Researcher: The target is a rhodanese-like protein from Alphaproteobacteria.

Target sequence: MNKTMKDFVAESRQKTQGSVEAANADGLVLDVREAHELDEDGRVPDAVHVPRGFLEAKADVTNEGGEKALHAAHSSGRPVHVLCASGARASLAAATLDEMGYIAQPIEGGLEGWREAGRPVEGGKAGSE

Starting minibinder: MRLVDEVERFMDEHGASAENRKRLGYLRRFAERNADNPRGRRLALRHLRRLYEDAQAEAAARQ

Backbone model:
Amino acid sequence: MNKTMKDFVAESRQKTQGSVEAANADGLVLDVREAHELDEDGRVPDAVHVPRGFLEAKADVTNEGGEKALHAAHSSGRPVHVLCASGARASLAAATLDEMGYIAQPIEGGLEGWREAGRPVEGGKAGSE
Amino acid sequence: MRLVDEVERFMDEHGASAENRKRLGYLRRFAERNADNPRGRRLALRHLRRLYEDAQAEAAARQ
Repeated sequence: MNKTMKDFVAESRQKTQGSVEAANADGLVLDVREAHELDEDGRVPDAVHVPRGFLEAKADVTNEGGEKALHAAHSSGRPVHVLCASGARASLAAATLDEMGYIAQPIEGGLEGWREAGRPVEGGKAGSE
Repeated sequence: MRLVDEVERFMDEHGASAENRKRLGYLRRFAERNADNPRGRRLALRHLRRLYEDAQAEAAARQ
């Protein structure tokens, strides 16, 4: 039986440090959406943006070209709270970060949950659409 | 959560940078919210031990 995306997400949630409600997401916010999604739907202020496809390279603390804010969270123990639109990408990203030694959790409800919790979103062309 | 309280007592007694107190806050909240997740607890404890070492080093540097 070949695995589906649902299978990978279910497995990732069993292996990781759980998820975080948007109201409680006070760690480093990591946005793994593609750049056009940020332009269209808005972005979280002060979030670090690393599209999912670059994550492993940017999160690798031995990579001098990696993302400094992520590496700082790795060394300090600051939780990384992963944001996407639907939650699936965030769950897989958090599982990857967990294997790399991060404290990492997907944000429940993604960007929509973030808005519903009253958290700030900048830019974009529409609100919670 | 006994280690997080021990680190806090050390910081209160010897002083701590704002950065290290922020780290303690992150780890306390994470540990409280994820008390029933064994992997989360292990990672939090690892980071709390490192924070304790860092706090001890910064206190020693002030003497």

Modeller: All structures and binding effects here are computed predictions that only experiments could confirm.

Researcher: What does F30Y do in the binder's second helix?

Modeller: It scores below the starting design, which remains our template. F30 rests against target Q17, I103 and Q105. The mutant has no reliable predicted placement, so a poor fit for the added hydroxyl is only a guess.

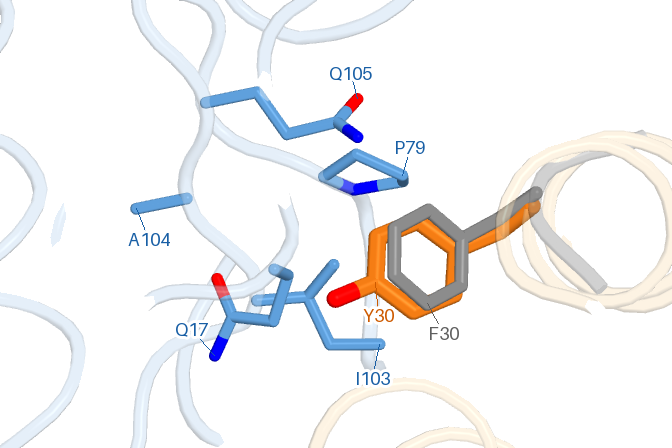
F30Y overlaid on the earlier pose, with the old side chain gray, the new one orange, and target residues including Q17, I103 and Q105 blue. Dashes in these pictures mark polar contacts in a single prediction; the text follows the consensus of the predictions, so the two can differ.

Researcher: And R29Y, next door?

Modeller: That scores below the template. R29 forms a salt bridge with target D26, which neutral tyrosine cannot replace. The lost charge may be the cause, though the mutant's pose is uncertain.

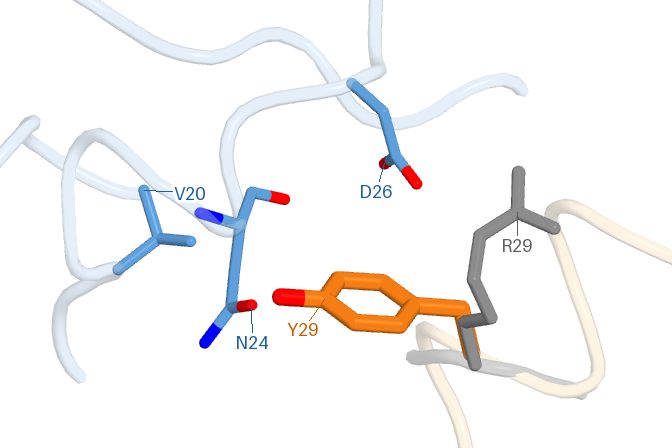
R29Y overlaid on the earlier pose near target V20, N24 and D26.

Researcher: What about H47Y, in the third helix?

Modeller: It scores far above the template and replaces it. Histidine touches target G77 and I103 and hydrogen-bonds to the G77 backbone. Tyrosine bonds instead to the backbones of target H74 and G101, and extends the packing to H74 and S76. That reach may contribute to the gain, which comes even as binder F30 loses contact with target Q17.

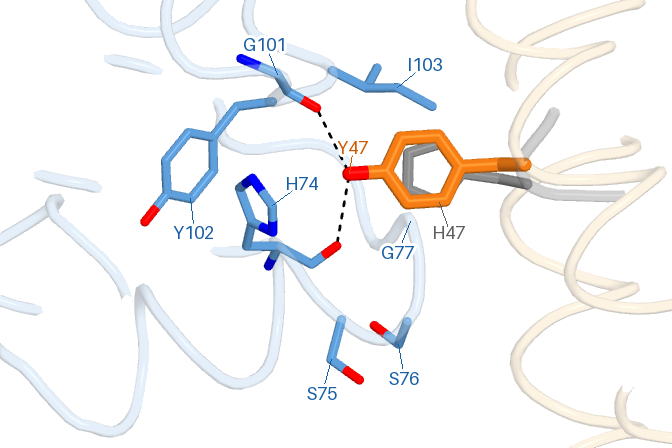
H47Y among target H74, S76, G77, G101 and I103.

Researcher: How does R23Q fare, in the second helix?

Modeller: Far below the template. R23 lies against target S76 and hydrogen-bonds to its backbone. Glutamine can also donate hydrogen bonds, but may lack the necessary length or charge. Its own contacts cannot be trusted.

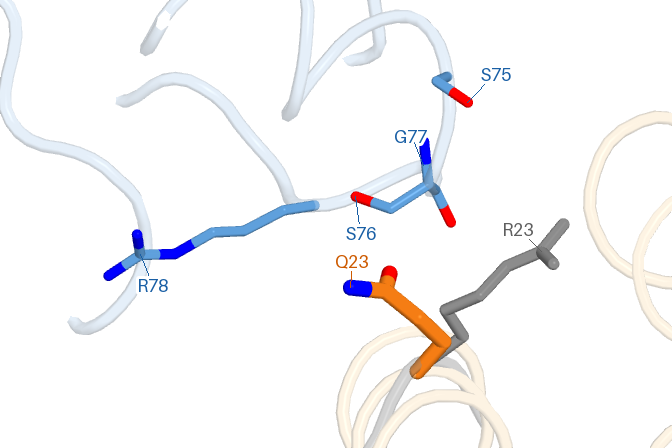
R23Q overlaid on the earlier pose near target S75, S76 and R78.

Researcher: Suppose N34S in the second helix comes with R39Y in the third?

Modeller: The pair scores far below the template. N34 hydrogen-bonds to target Q105, while R39 touches target T16 and forms a salt bridge with D98. One mutation shortens a side chain and the other removes a charge. The pose is unresolved, and neither can be blamed separately.

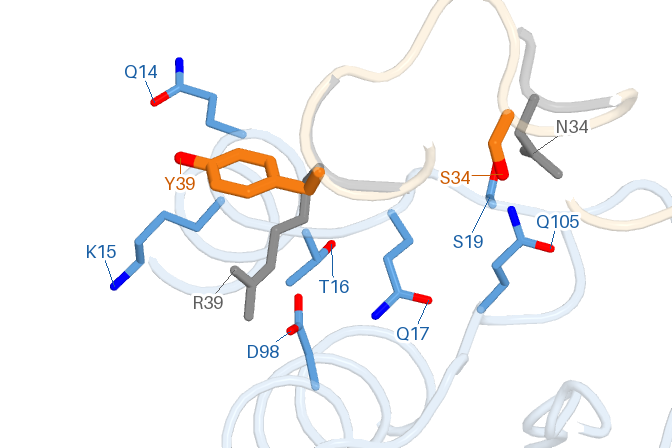
N34S and R39Y overlaid on the earlier pose near target T16, D98 and Q105.

Researcher: What happens with F30L?

Modeller: This mutant falls far below the template, without a dependable pose. F30 now sits against target P79, I103 and Q105. Leucine is also hydrophobic, so the ring's flat shape or size probably matters.

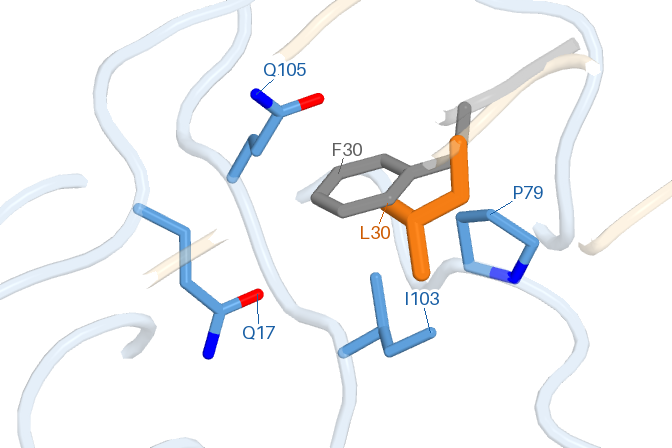
F30L overlaid on the earlier pose beside target P79, I103 and Q105.

Researcher: And Y26W with F30H, both in the second helix?

Modeller: Together they score above the template, and both carry forward. W26 lies against target R78 and P79, as tyrosine does. H30 keeps a ring against target P79, I103 and Q105 and adds a hydrogen bond to Q17. This comparison cannot say which mutation helps.

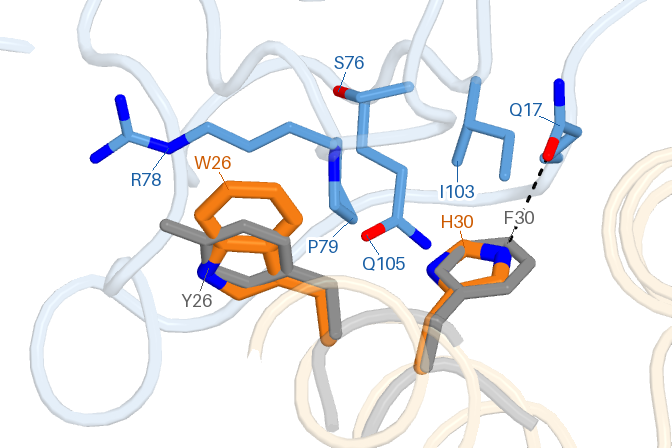
Y26W and F30H with target Q17, R78, P79, I103 and Q105.

Researcher: What about R23Q with R39H?

Modeller: That lands far below the template and cannot be placed reliably. It removes the arginines that bond to the target's S76 backbone and pair with its D98. R23Q alone is costly on the earlier template, so the share due to R39H is unknown.

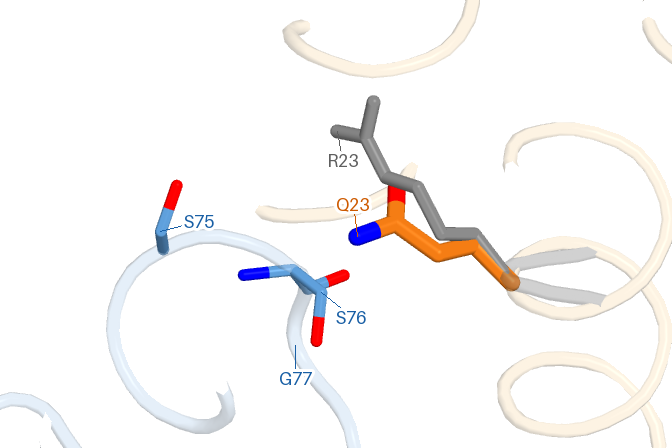
R23Q overlaid on the earlier pose near target S75, S76 and G77.

Researcher: What if H30F restores the phenylalanine?

Modeller: It scores above the template and takes its place. The ring still meets target P79, I103 and Q105. Hydrogen bonds to target Q17 from binder H30 and loop residue N37 disappear, while binder L43 gains contact with Q17. Nonpolar packing seems to suit position 30. Only Y26W now distinguishes this design from the H47Y template, so tryptophan is beneficial, perhaps through its broader ring.

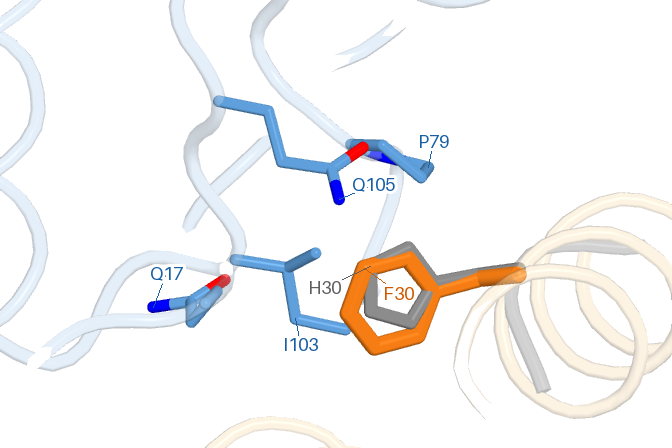
H30F beside target Q17, P79, I103 and Q105.

Researcher: And restoring histidine with Y47H?

Modeller: The result is below the template. Histidine still touches target G77 and I103, but loses the packing at H74 and S76 and the backbone bonds to H74 and G101. Tyrosine's advantage over histidine holds with W26 present.

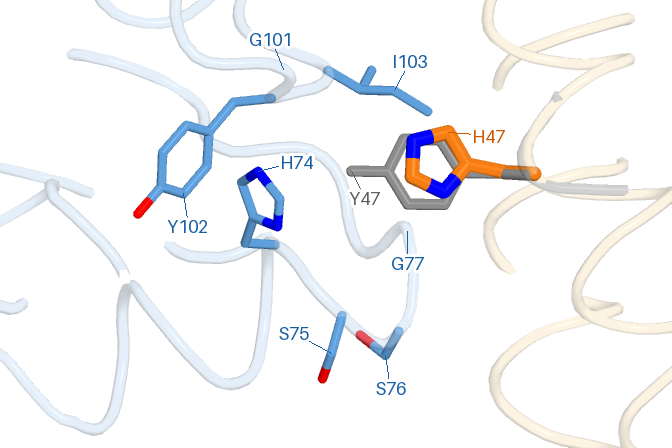
Y47H among target H74, S76, G77, G101 and I103.

Researcher: How do W26F and Y47H do together?

Modeller: They score far below the template, with no trustworthy pose. A smaller ring replaces the one against target R78 and P79, and the tyrosine bonding to target H74 and G101 is gone. The drop exceeds that of Y47H alone, suggesting W26F adds a cost here.

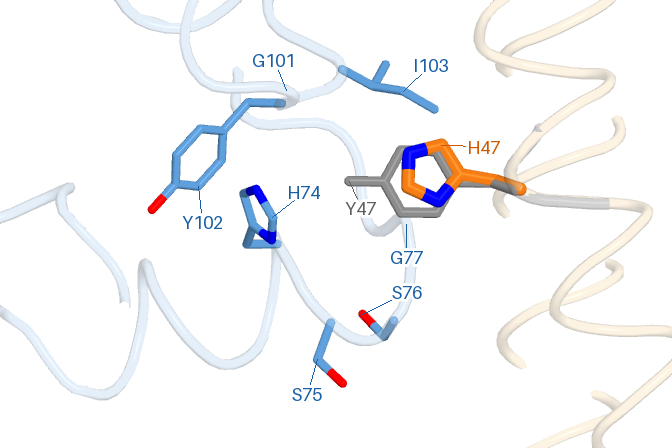
Y47H overlaid on the earlier pose near target H74, G77, G101 and I103.

Researcher: What about R33M in the second helix with L43F in the third?

Modeller: This combination scores far below the template. R33 touches target N24, bonds to its backbone and forms a salt bridge with D26, while L43 meets target Q17. Methionine lacks the charge and phenylalanine might crowd its site, but the placement is uncertain and their effects are not separated.

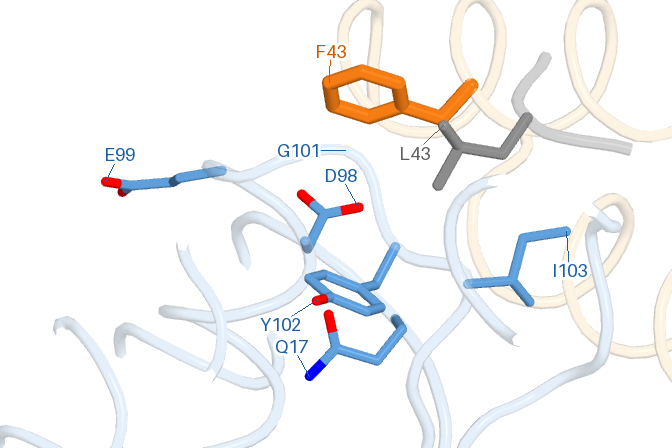
L43F near target Q17, D98, G101 and I103.

Researcher: And R33F alone?

Modeller: Far below the template. Phenylalanine lies against target Q17 and G18 instead of N24 and D26. Binder F30 and N34 lose their contacts with target Q105, and binder N37 its packing against Q17. Binder W26 gains a hydrogen bond to target D26 and binder F30 meets Q17, apparently too little compensation. R33's polar contacts may help hold the helix in place.

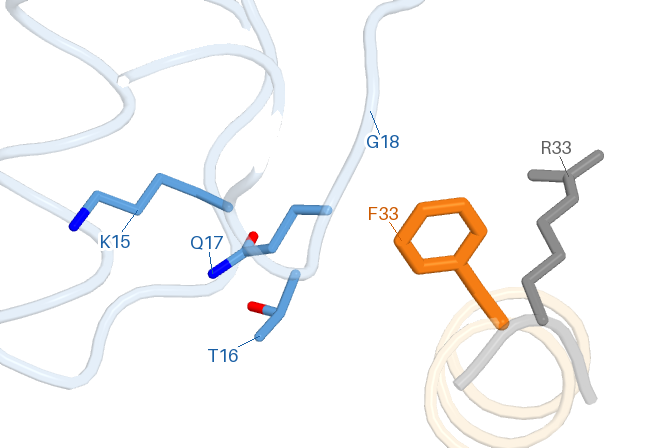
R33F near target T16, Q17 and G18, with the old binder overlaid on the new pose.

Researcher: What does Y47S do?

Modeller: It drops far below the template. Serine only grazes target G77 and I103, and the bonds to H74 and G101 vanish. It retains a hydroxyl but is probably too short to fill the site.

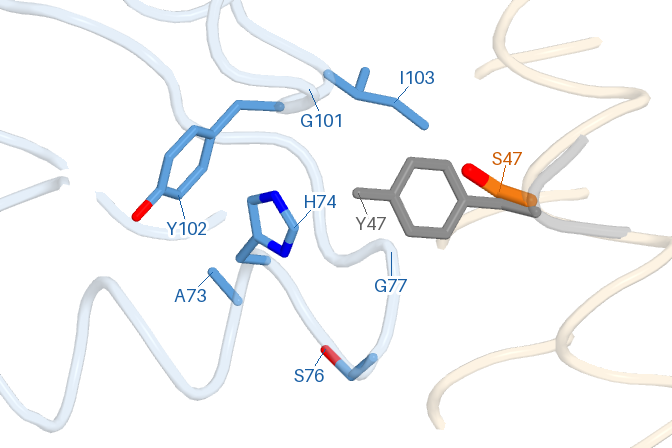
Y47S among target H74, G77, G101 and I103.

Researcher: And G40A, in the third helix?

Modeller: This mutant scores above the template and becomes the new one. Glycine hardly reaches target Q17, whereas alanine's methyl group rests against it, and binder F30 regains contact with Q17 too. Alanine also favors helices more than glycine does, which may help.

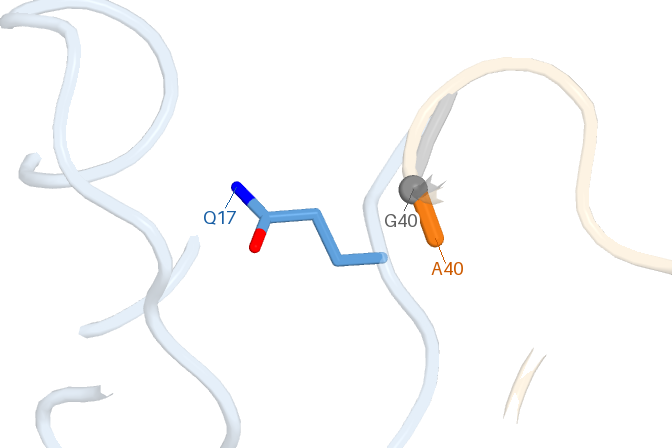
G40A beside target Q17.

Researcher: How does R23D compare?

Modeller: It comes out far below the template, and its pose is unclear. Aspartate is short, negative and unable to donate arginine's hydrogen bond to the target's S76 backbone. As with glutamine, lost reach or positive charge could be responsible.

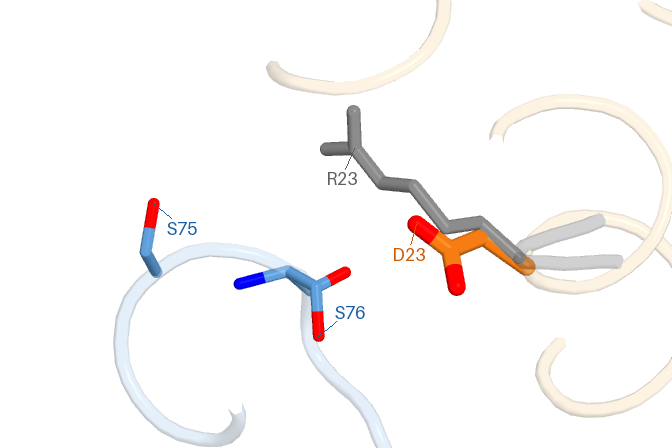
R23D overlaid on the earlier pose near target S75 and S76.

Researcher: What about F30Y with R39H?

Modeller: They score far below the template. Y30 keeps target I103 and Q105 but loses Q17. H39 touches and hydrogen-bonds to target D98, without the salt bridge or the T16 contact. Binder A40 also loses target Q17, while binder L43 gains target I103. Both the lost charge pair and the looser packing around Q17 could contribute.

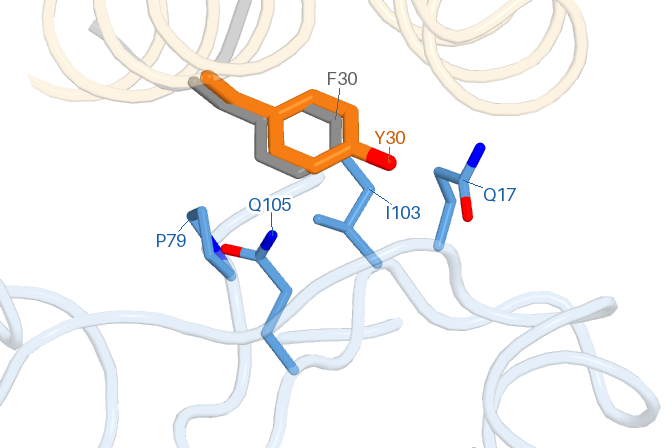
F30Y beside target Q17, P79, I103 and Q105.

Researcher: And Y47E?

Modeller: It scores about level with the template, so Y47 stays. Glutamate lies against target G77 and I103 without tyrosine's backbone bonds. Binder R50 loses its bond to the target's H74 backbone, and binder F30 trades target Q17 for P79. Tyrosine's bonds therefore seem dispensable, and the contacts do not explain why glutamate keeps up when histidine does not.

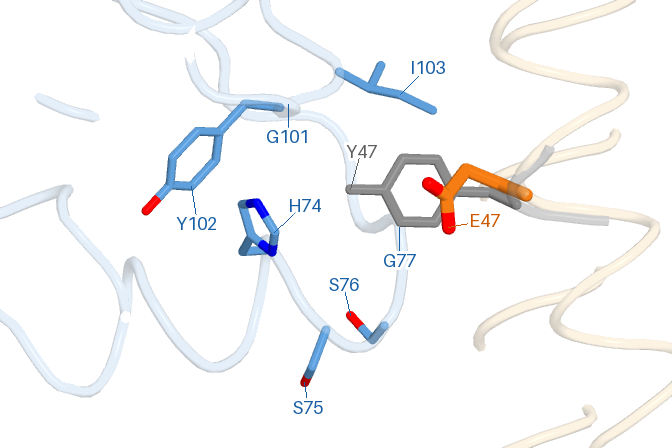
Y47E among target H74, G77, G101 and I103.

Researcher: Which design is best overall?

Modeller: The one carrying Y26W, G40A and H47Y. It scores far above the start and has a confidently predicted interface.

Final sequence: MRLVDEVERFMDEHGASAENRKRLGWLRRFAERNADNPRARRLALRYLRRLYEDAQAEAAARQ

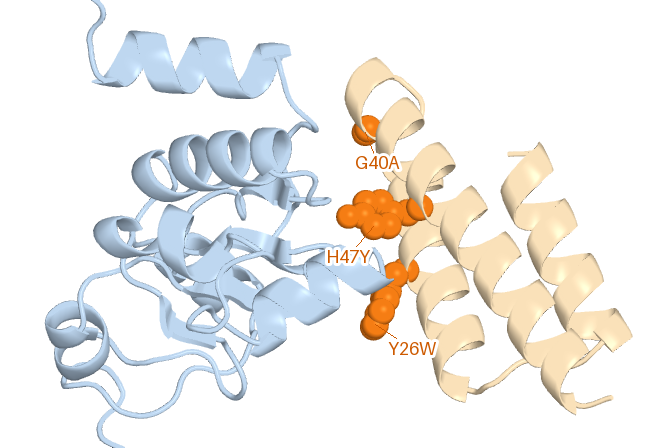
The final complex, with the target pale blue, the binder pale orange, and the side chains changed by Y26W, G40A and H47Y as orange spheres.

Researcher: What does this target want from a binder?

Modeller: On the binder's second helix, the predictions favor tryptophan at 26 against target R78 and P79, and phenylalanine at 30 against target Q17, I103 and Q105. On the third, they favor alanine over glycine at 40, beside target Q17, and tyrosine at 47 against target G77 and I103, with glutamate scoring similarly.

Around that packing, they favor binder arginines: R23 at the target's S76 backbone, and R29 and R33 at target D26. The best design also keeps R39 at target D98, N34 at target Q105 and L43 at target Q17, although those positions change only in double mutants.

For predicted binding, avoid glutamine or aspartate at 23, aromatic replacements for the arginines at 29 and 33, leucine, histidine or tyrosine at 30, and serine or histidine at 47.